The target is the DUF2835 domain-containing protein from Alkalimonas.

Target sequence: MALYQFFLHLSAEECLGYYQGHYRNLIVTAKSGERIQIPAKHFHRFIQKDGIHGLFTILLDKDGKLIKLIKNS

Starting antibody Fv, numbered sequentially along each chain (H: heavy, L: light, target residues unprefixed): VH: EVKLQQSGAELARPGTSVKLSCKASGYNFEDYIMQWIKQRPGQGLEWIGAVLIVLDLGRFSQKFKGKATLTADKSSSTAYMQLSSLSSEDSAVYFCARELNPNLDEKDSKNTYWGQGTSVTVSA VL: DIVMTQSQKFMSTSIGDRVSITCKASQNEGILVAWYQQKPGQSPKLLIYSNSNRATGVPDRFIGSESGTDFTLTISNMQSEDLADYFCQQTGLRTSAFGAGTKLELK

A model of the two together, with the target as the first chain:
């Protein structure tokens, strides 16, 4: 069980590659410094007109599988 | 089932405009890109442009900038293409086609679906 | 814009043959290619997406491959129902383009 926080800022144009299949994964840098690879599909529900912008919390199991992803308000 | 139903044939005079529609059903309209393609009789396929529906983000081939305008109405799941300043060169069948989204896990997400085509005839 | 060159307008073949149709891209970077089949009076049908993946319901005799800027659709045991027009489409980040098409005919 590992918990990380990270900021994510993607423009609307940067989100386009997700829909086209050019981007299957995102690599983010946690506030604690770790680089984390997350399947891009988990961010699908957070895409807005201006892209994705915010602070996120992710919980991973011992195998690195996603348990929970939330956008902090 | 995924279906794209296009509007009926158009007969137009040179210099006028027409607006074609493409009604989508059977899938989440906002999760996909809608593209538009021109095919003249006996000719190949020409990509006009596309809209990422959720973001209202349009892209166009250079040839069709200023000729085609692409819009969508999310509440009715309908994509539109307006062709302006019509000439005989614009006489063709026009298709809408939903692009695939390979990041989605739904059964139909990794396929492209096409409308039946709308014939536009520009005559004097 | 990326240009997709599909130089053979016609290809003659026989039932049971192995047929290869090639598209050349003007650039090598950031290209995903799809292949479509179109029969007279019909809308195109997707065969291959992302260079080499078969769409659902497409027979495994349809094979997509790439080498550098060359993208190839191979039909490994040509059937009578495979007589059609074939188009490649590149999908780049900003724009897209179709090849000019290849009509597959019987000898």
């Amino acid at each position: 069980m590992a918990l990380y926080q990270f900021f994510l800022h993607l423009s609307a144009e940067e989100c386009l590659g997700y829909y086209q299949g050019h981007y299957r994964n995102l690599i983010v840098t946690a506030k604690s410094g770790e680089r984390i690879q997350i399947p891009a599909k988990h961010f699908h529900r957070f895409i807005q007109k201006d892209g994705i912008h915010g602070l996120f919390t992710i919980l991973l199991d011992k195998d690195g599988k996603l348990i929970k992803l939330i956008k902090n308000s | 089932e995924v279906k794209l139903q296009q509007s009926g044939a158009e007969l137009a005079r040179p210099g006028t405009s027409v607006k074609l529609s493409c009604k989508a059903s059977g899938y989440n309209f906002e999760d996909y890109i809608m593209q538009w393609i021109k095919q003249r009789p006996g000719q190949g396929l020409e990509w006009i442009g596309a809209v990422l529906i959720v973001l209202d983000l349009g892209r166009f081939s250079q040839k069709f900038k200023g000729k085609a305008t692409l819009t969508a109405d999310k509440s009715s799941s309908t994509a539109y293409m307006q062709l302006s300043s019509l000439s005989s060169e614009d006489s063709a069948v026009y298709f809408c086609a939903r692009e695939l989204n390979p990041n989605l896990d739904e059964k139909d997400s990794k396929n492209t679906y096409w409308g039946q085509g709308t014939s536009v005839t520009v005559s004097a | 814009d990326i240009v997709m060159t599909q130089s053979q307008k016609f290809m003659s073949t026989s039932i049971g043959d192995r047929v290869s149709i090639t598209c050349k891209a003007s650039q090598n970077e950031g290209i995903l290619v799809a292949w479509y089949q179109q029969k007279p009076g019909q809308s195109p049908k997707l065969l291959i997406y992302s260079n080499s993946n078969r769409a659902t319901g497409v027979p495994d005799r349809f094979i997509g491959s790439e080498s550098g800027t060359d993208f190839t659709l191979t039909i490994s045991n040509m059937q009578s129902e495979d007589l059609a027009d074939y188009f490649c489409q590149q999908t780049g980040l900003r724009t897209s383009a179709f090849g000019a098409g290849t009509k597959l005919e019987l000898k």

All structures and binding outcomes here are computed predictions, not experimental measurements.

## Mutant 1: H:D31E/H:P102E

The predicted effect of H:D31E/H:P102E on binding is negative. In CDR-H1, H:Glu31 keeps the hydrogen bond to target His44 but stops packing against it. In CDR-H3, H:Glu102 gives up proline's contacts with Gln20 and Gly21 and swaps a backbone hydrogen bond to Arg24 for a salt bridge. H:Asp105 loses its salt bridge to Lys41. The new ion pair apparently cannot repay these losses.

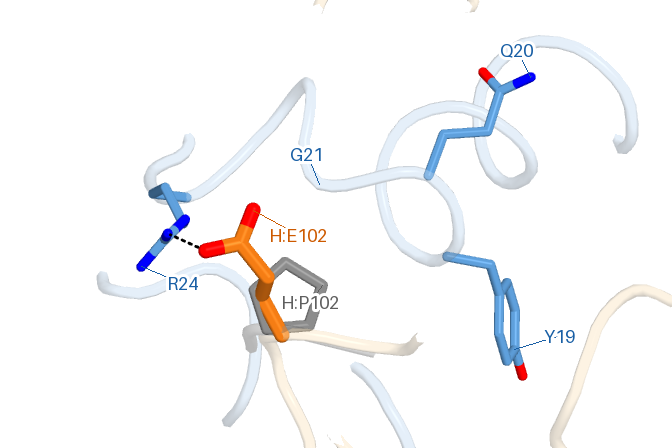
H:P102E near Tyr19, Gln20, Gly21 and Arg24, with the old side chain gray, the new one orange and target residues blue. Only one of the repeated predictions is pictured each time, with dashes for its possible hydrogen bonds; the text follows the consensus of the predictions, so the two can differ.

## Mutant 2: H:P102V/H:T112S

H:P102V/H:T112S is predicted to bind about as well as the current lead, still the starting design. H:Val102 keeps the backbone hydrogen bond to Arg24, though its packing on Gln20 and Gly21 goes, as does that of H:Asn101 on Tyr19. Neither residue at H:112 makes steady target contact. Proline seems replaceable, but neither mutation is kept.

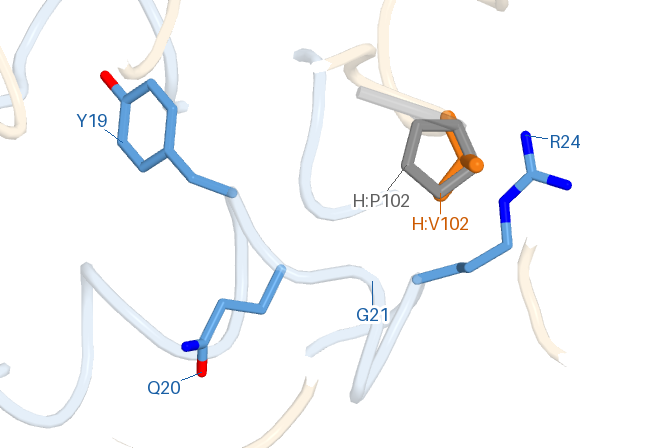
H:P102V beside Tyr19, Gln20, Gly21 and Arg24.

## Mutant 3: H:L100I/L:R94G

The prediction places H:L100I/L:R94G below the current lead. Either side chain at H:100 only grazes Tyr19. In CDR-L3, glycine removes the packing and salt bridge between L:Arg94 and helical Glu13. H:Arg59 pairs with Glu13 instead but leaves Leu16, so the net loss of packing may be the cost.

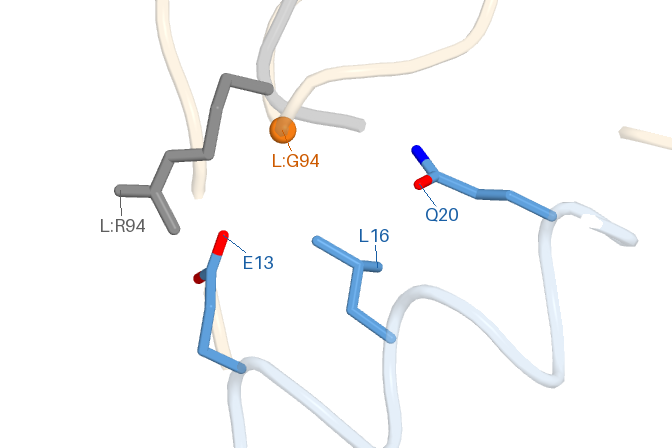
L:R94G with Glu13, Leu16 and Gln20.

## Mutant 4: L:G92N

After L:G92N, predicted binding is essentially unchanged. Glycine only brushed Gln20 and His22, whereas L:Asn92 makes a backbone hydrogen bond to Gln20, and L:Thr91 now packs on that residue. However, L:Leu93 loses its own bond to Gln20 and L:Arg94 its salt bridge. This looks like an even trade, and it is not kept.

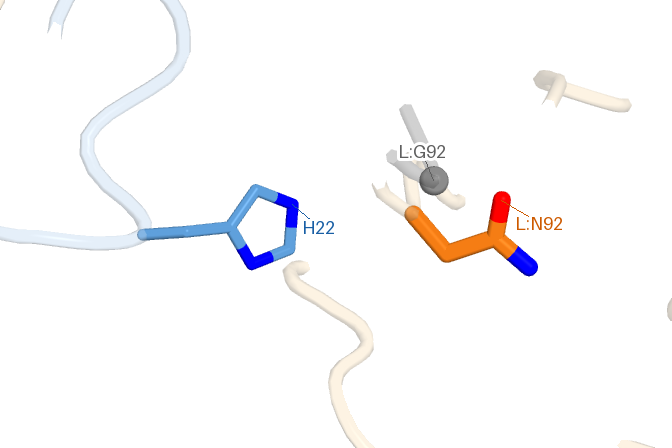
L:G92N near His22.

## Mutant 5: H:V54K/H:P102V

With H:V54K/H:P102V, predicted affinity rises, and this becomes the current lead. In CDR-H2, valine packed on Tyr19, while the longer lysine reaches a target loop and hydrogen-bonds to the backbone of Ile47. H:Val102 now packs on Arg24 and H:Leu104 on His44, although hydrogen bonds from H:102 and H:Asn103 to Arg24, and from L:Leu93 to Gln20, disappear. Since H:P102V brought no gain in mutant 2, lysine is the likelier contributor, though it was not introduced alone.

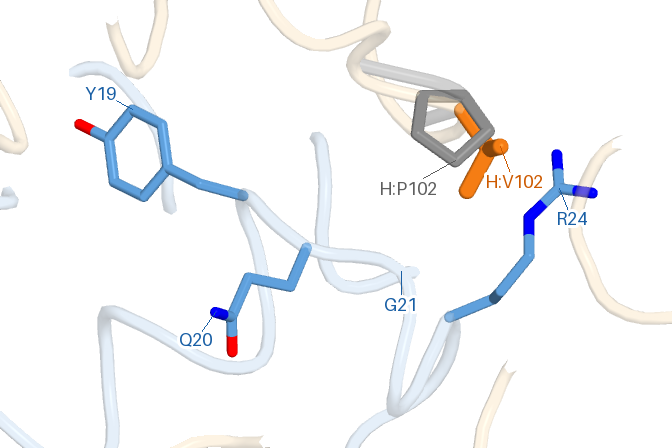
H:P102V with Tyr19, Gln20, Gly21 and Arg24.

## Mutant 6: H:L55V/H:L100T

Modelled binding deteriorates sharply after H:L55V/H:L100T. H:Leu55 lay against Ala12, Ile47, Gln48 and Lys49, and the shorter valine reaches only Ala12 and Lys49. H:Thr100 stays marginal to Tyr19. Elsewhere, hydrogen bonds to Arg24 and Gln20 return, while CDR-L3 loses contacts with His22. An underfilled site at H:55 is plausible, but the threonine may also disturb its loop.

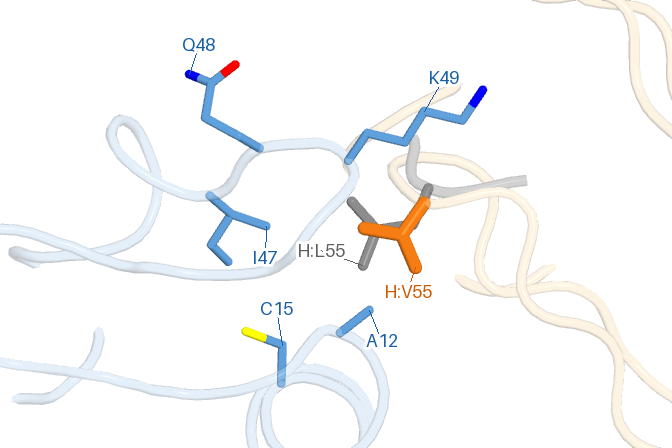
H:L55V among Ala12, Cys15, Ile47, Gln48 and Lys49.

## Mutant 7: H:K54L

H:K54L has a strongly negative effect on predicted binding. Leucine packs on Ile47 but has no side-chain donor for its backbone, and H:Leu104 comes off His44. This single mutation supports lysine at H:54, probably for its long reach and polar tip.

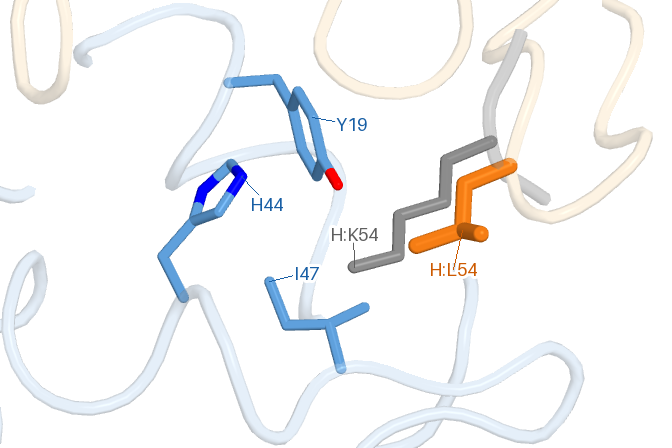
H:K54L near Tyr19, His44 and Ile47.

## Mutant 8: L:G92S

L:G92S is predicted to bind better than the current lead and replaces it. Glycine here already makes the backbone hydrogen bond to Gln20, serine keeps it, and L:Leu93 stops packing on His22, so the contacts do not explain the gain. Serine might steady the loop, although asparagine gave no benefit in the earlier background.

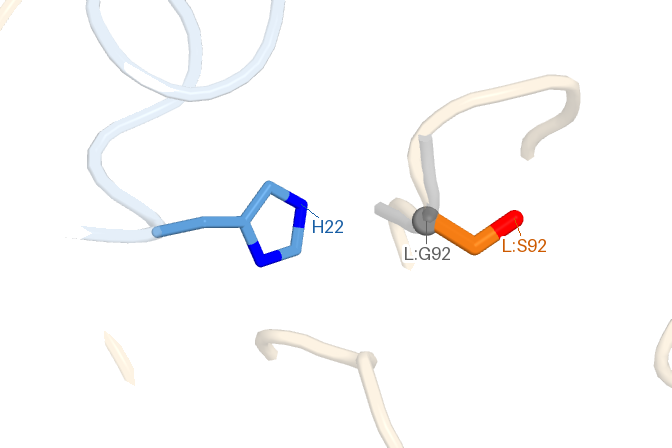
L:G92S near His22.

## Mutant 9: H:N101L/L:G30N

H:N101L/L:G30N falls far below the current lead in predicted binding. H:Leu101 packs on Tyr19 as asparagine did, and L:30, in CDR-L1, still only skims His22. L:Leu93 regains His22, while L:Arg94 loses its salt bridge to Glu13. These modest shifts do not account for so large a drop.

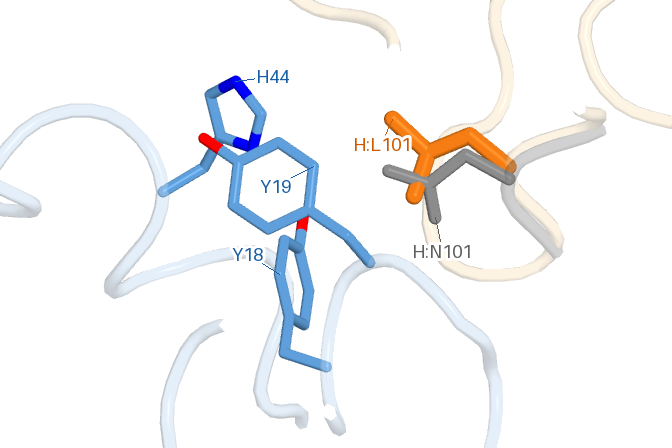
H:N101L beside Tyr18, Tyr19 and His44.

## Mutant 10: H:D31S/L:S92G

After H:D31S/L:S92G, predicted binding is greatly reduced. H:Ser31 appears too short to keep aspartate's hydrogen bond and packing with His44. L:Gly92 retains the backbone bond to Gln20, but it reverses a favorable mutation, so the loss cannot be pinned on H:31 alone.

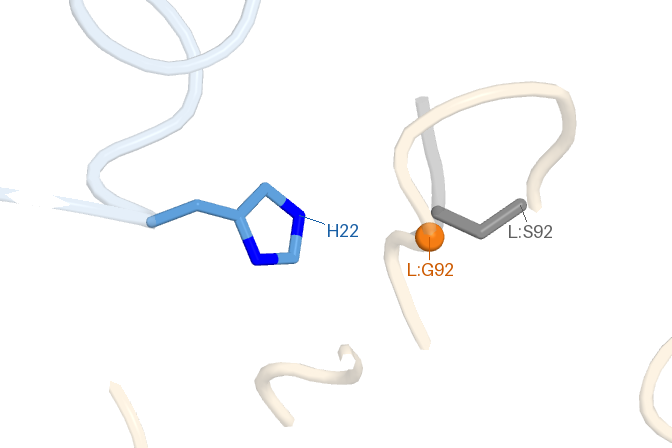
L:S92G near His22.

## Mutant 11: H:L55Q/H:R59L

With H:L55Q/H:R59L, expected affinity drops steeply. H:Gln55 hydrogen-bonds to Tyr19 and the Gln48 backbone but no longer packs on Ile47 or Gln48. H:Leu59 contacts Leu16 as arginine did. Farther away, L:Leu32 leaves Gly21 and His22, and H:Asn103 stops packing on Arg24. As with valine, losing Ile47 accompanies a poor result, suggesting that H:55 needs nonpolar bulk more than hydrogen bonds.

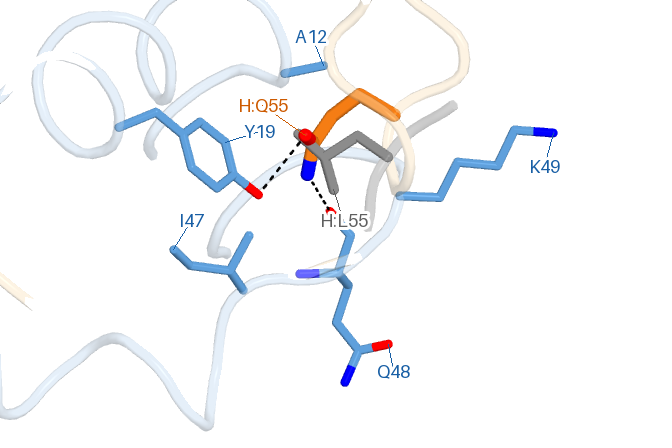
H:L55Q among Ala12, Tyr19, Ile47, Gln48 and Lys49.

## Mutant 12: H:L57E/L:R94E

Predicted binding deteriorates severely after H:L57E/L:R94E. H:Leu57 had packed on Leu16 and L:Arg94 had paired with Glu13. The mutant cannot be placed reliably on the target, so its contacts are unknown. Two new carboxylates near acidic Glu13 and nonpolar Leu16 would plausibly be both repelled and costly to bury.

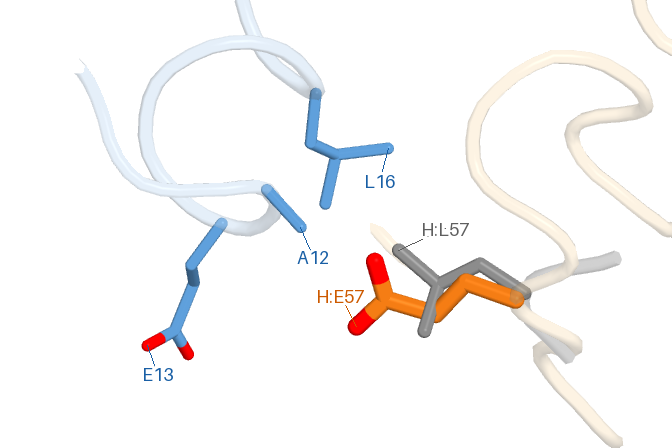
H:L57E near Ala12, Glu13 and Leu16.

## Mutant 13: H:L100P/L:G30K

The predicted effect of H:L100P/L:G30K is positive, and the pair enters the current lead. Before and after, H:100 and L:30 make only glancing contact with Tyr19 and His22, respectively. Elsewhere, H:Ile33 packs on Gln20, H:Leu57 packs on Glu13, and H:Val102 makes a backbone hydrogen bond to Arg24. The L:Arg94 salt bridge goes, so it seems dispensable. Proline may preorganize CDR-H3, but the two contributions cannot be separated.

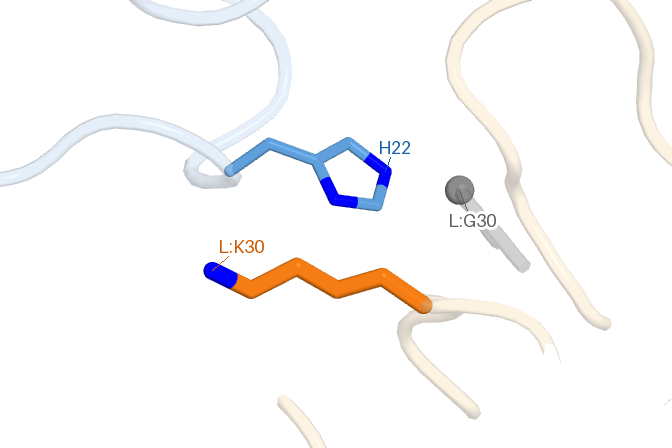
L:G30K near His22.

## Mutant 14: H:N101Y/L:T91D

H:N101Y/L:T91D is predicted to bind far worse than the current lead. Where asparagine grazed Tyr18 and Tyr19, tyrosine packs on both and on His44, to which it also hydrogen-bonds. L:Asp91 keeps the backbone bond to His22 but loses packing on Gln20. H:Val102 shifts its bonding from Arg24 to Tyr19, H:Ile33 leaves Gln20, and H:Leu52 leaves Leu16. The ring may displace its neighbors, or the aspartate may be poorly accommodated.

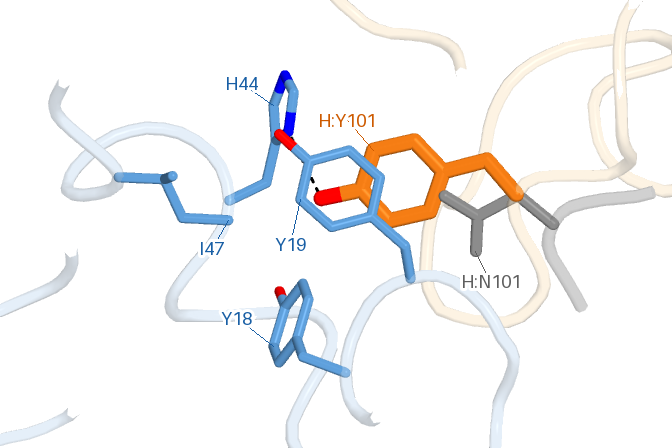
H:N101Y among Tyr18, Tyr19, His44 and Ile47.

## Mutant 15: H:D31L/H:L57F

The prediction puts H:D31L/H:L57F far below the current lead. H:Phe57 adds Ala12 to leucine's contacts with Glu13 and Leu16, and H:Lys54 gains contacts with His44 and Ile47. H:Leu31, however, cannot hydrogen-bond through its side chain and hardly reaches His44. That loss echoes mutant 10 and may outweigh the added packing, though phenylalanine could also be too bulky.

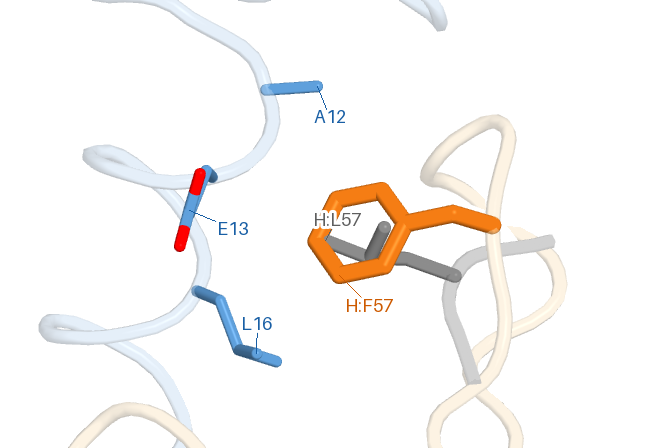
H:L57F against Ala12, Glu13 and Leu16.

## Mutant 16: H:N103Q

After H:N103Q, predicted binding is much weaker. Glutamine preserves the hydrogen bonds to the Tyr18 and Tyr23 backbones and the packing on Tyr18, but it contacts Lys41 and loses both packing and hydrogen bonding with Arg24. H:Val102 also loses its bond to Arg24, and H:Ile33 leaves Gln20. One extra methylene seems enough to spoil the fit.

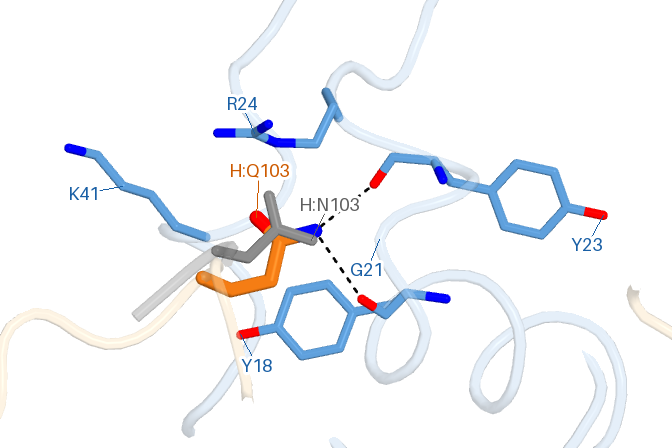
H:N103Q among Tyr18, Gly21, Tyr23, Arg24 and Lys41.

## What the target wants

The best design is mutant 13, which carries H:V54K/H:L100P/H:P102V and L:G30K/L:G92S. It is predicted to bind far better than the start, with a confidently modelled interface.

Final sequence: VH: EVKLQQSGAELARPGTSVKLSCKASGYNFEDYIMQWIKQRPGQGLEWIGAVLIKLDLGRFSQKFKGKATLTADKSSSTAYMQLSSLSSEDSAVYFCAREPNVNLDEKDSKNTYWGQGTSVTVSA VL: DIVMTQSQKFMSTSIGDRVSITCKASQNEKILVAWYQQKPGQSPKLLIYSNSNRATGVPDRFIGSESGTDFTLTISNMQSEDLADYFCQQTSLRTSAFGAGTKLELK

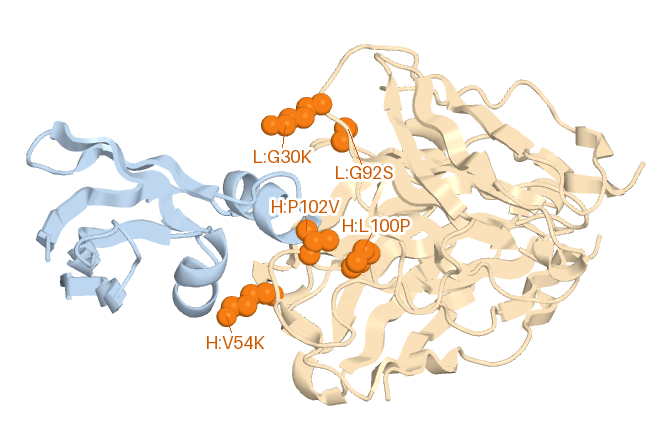
The final complex, with the target pale blue, the binder pale orange and side chains that differ from the start as orange spheres.

The predictions favor nonpolar packing on the target's Ala12 to Gln20 helix, supplied by H:Ile33, H:Leu52 and H:Leu57, with H:Leu55 bridging to Ile47. The adjoining Gly21 to Arg24 loop takes hydrogen bonds from CDR-H3 and CDR-L3, with L:Leu32 and L:Leu93 packing on His22. On the other helix, H:Asp31 and H:Leu104 meet His44, and H:Asp105 pairs with Lys41.

Single mutations give the firmest preferences: asparagine over glutamine at H:103, serine over glycine at L:92, and lysine over leucine at H:54, although that lysine makes no steady contact in the final model. Paired mutations suggest keeping aspartate at H:31, leucine at H:55 and asparagine at H:101, and retaining H:Val102, H:Pro100 and L:Lys30.

The predictions disfavor acidic residues near Glu13, shorter or polar side chains at H:55, and anything that loosens H:31 from His44. Extra contacts at a mutated residue are no guarantee of stronger predicted binding, especially when its neighbors lose theirs.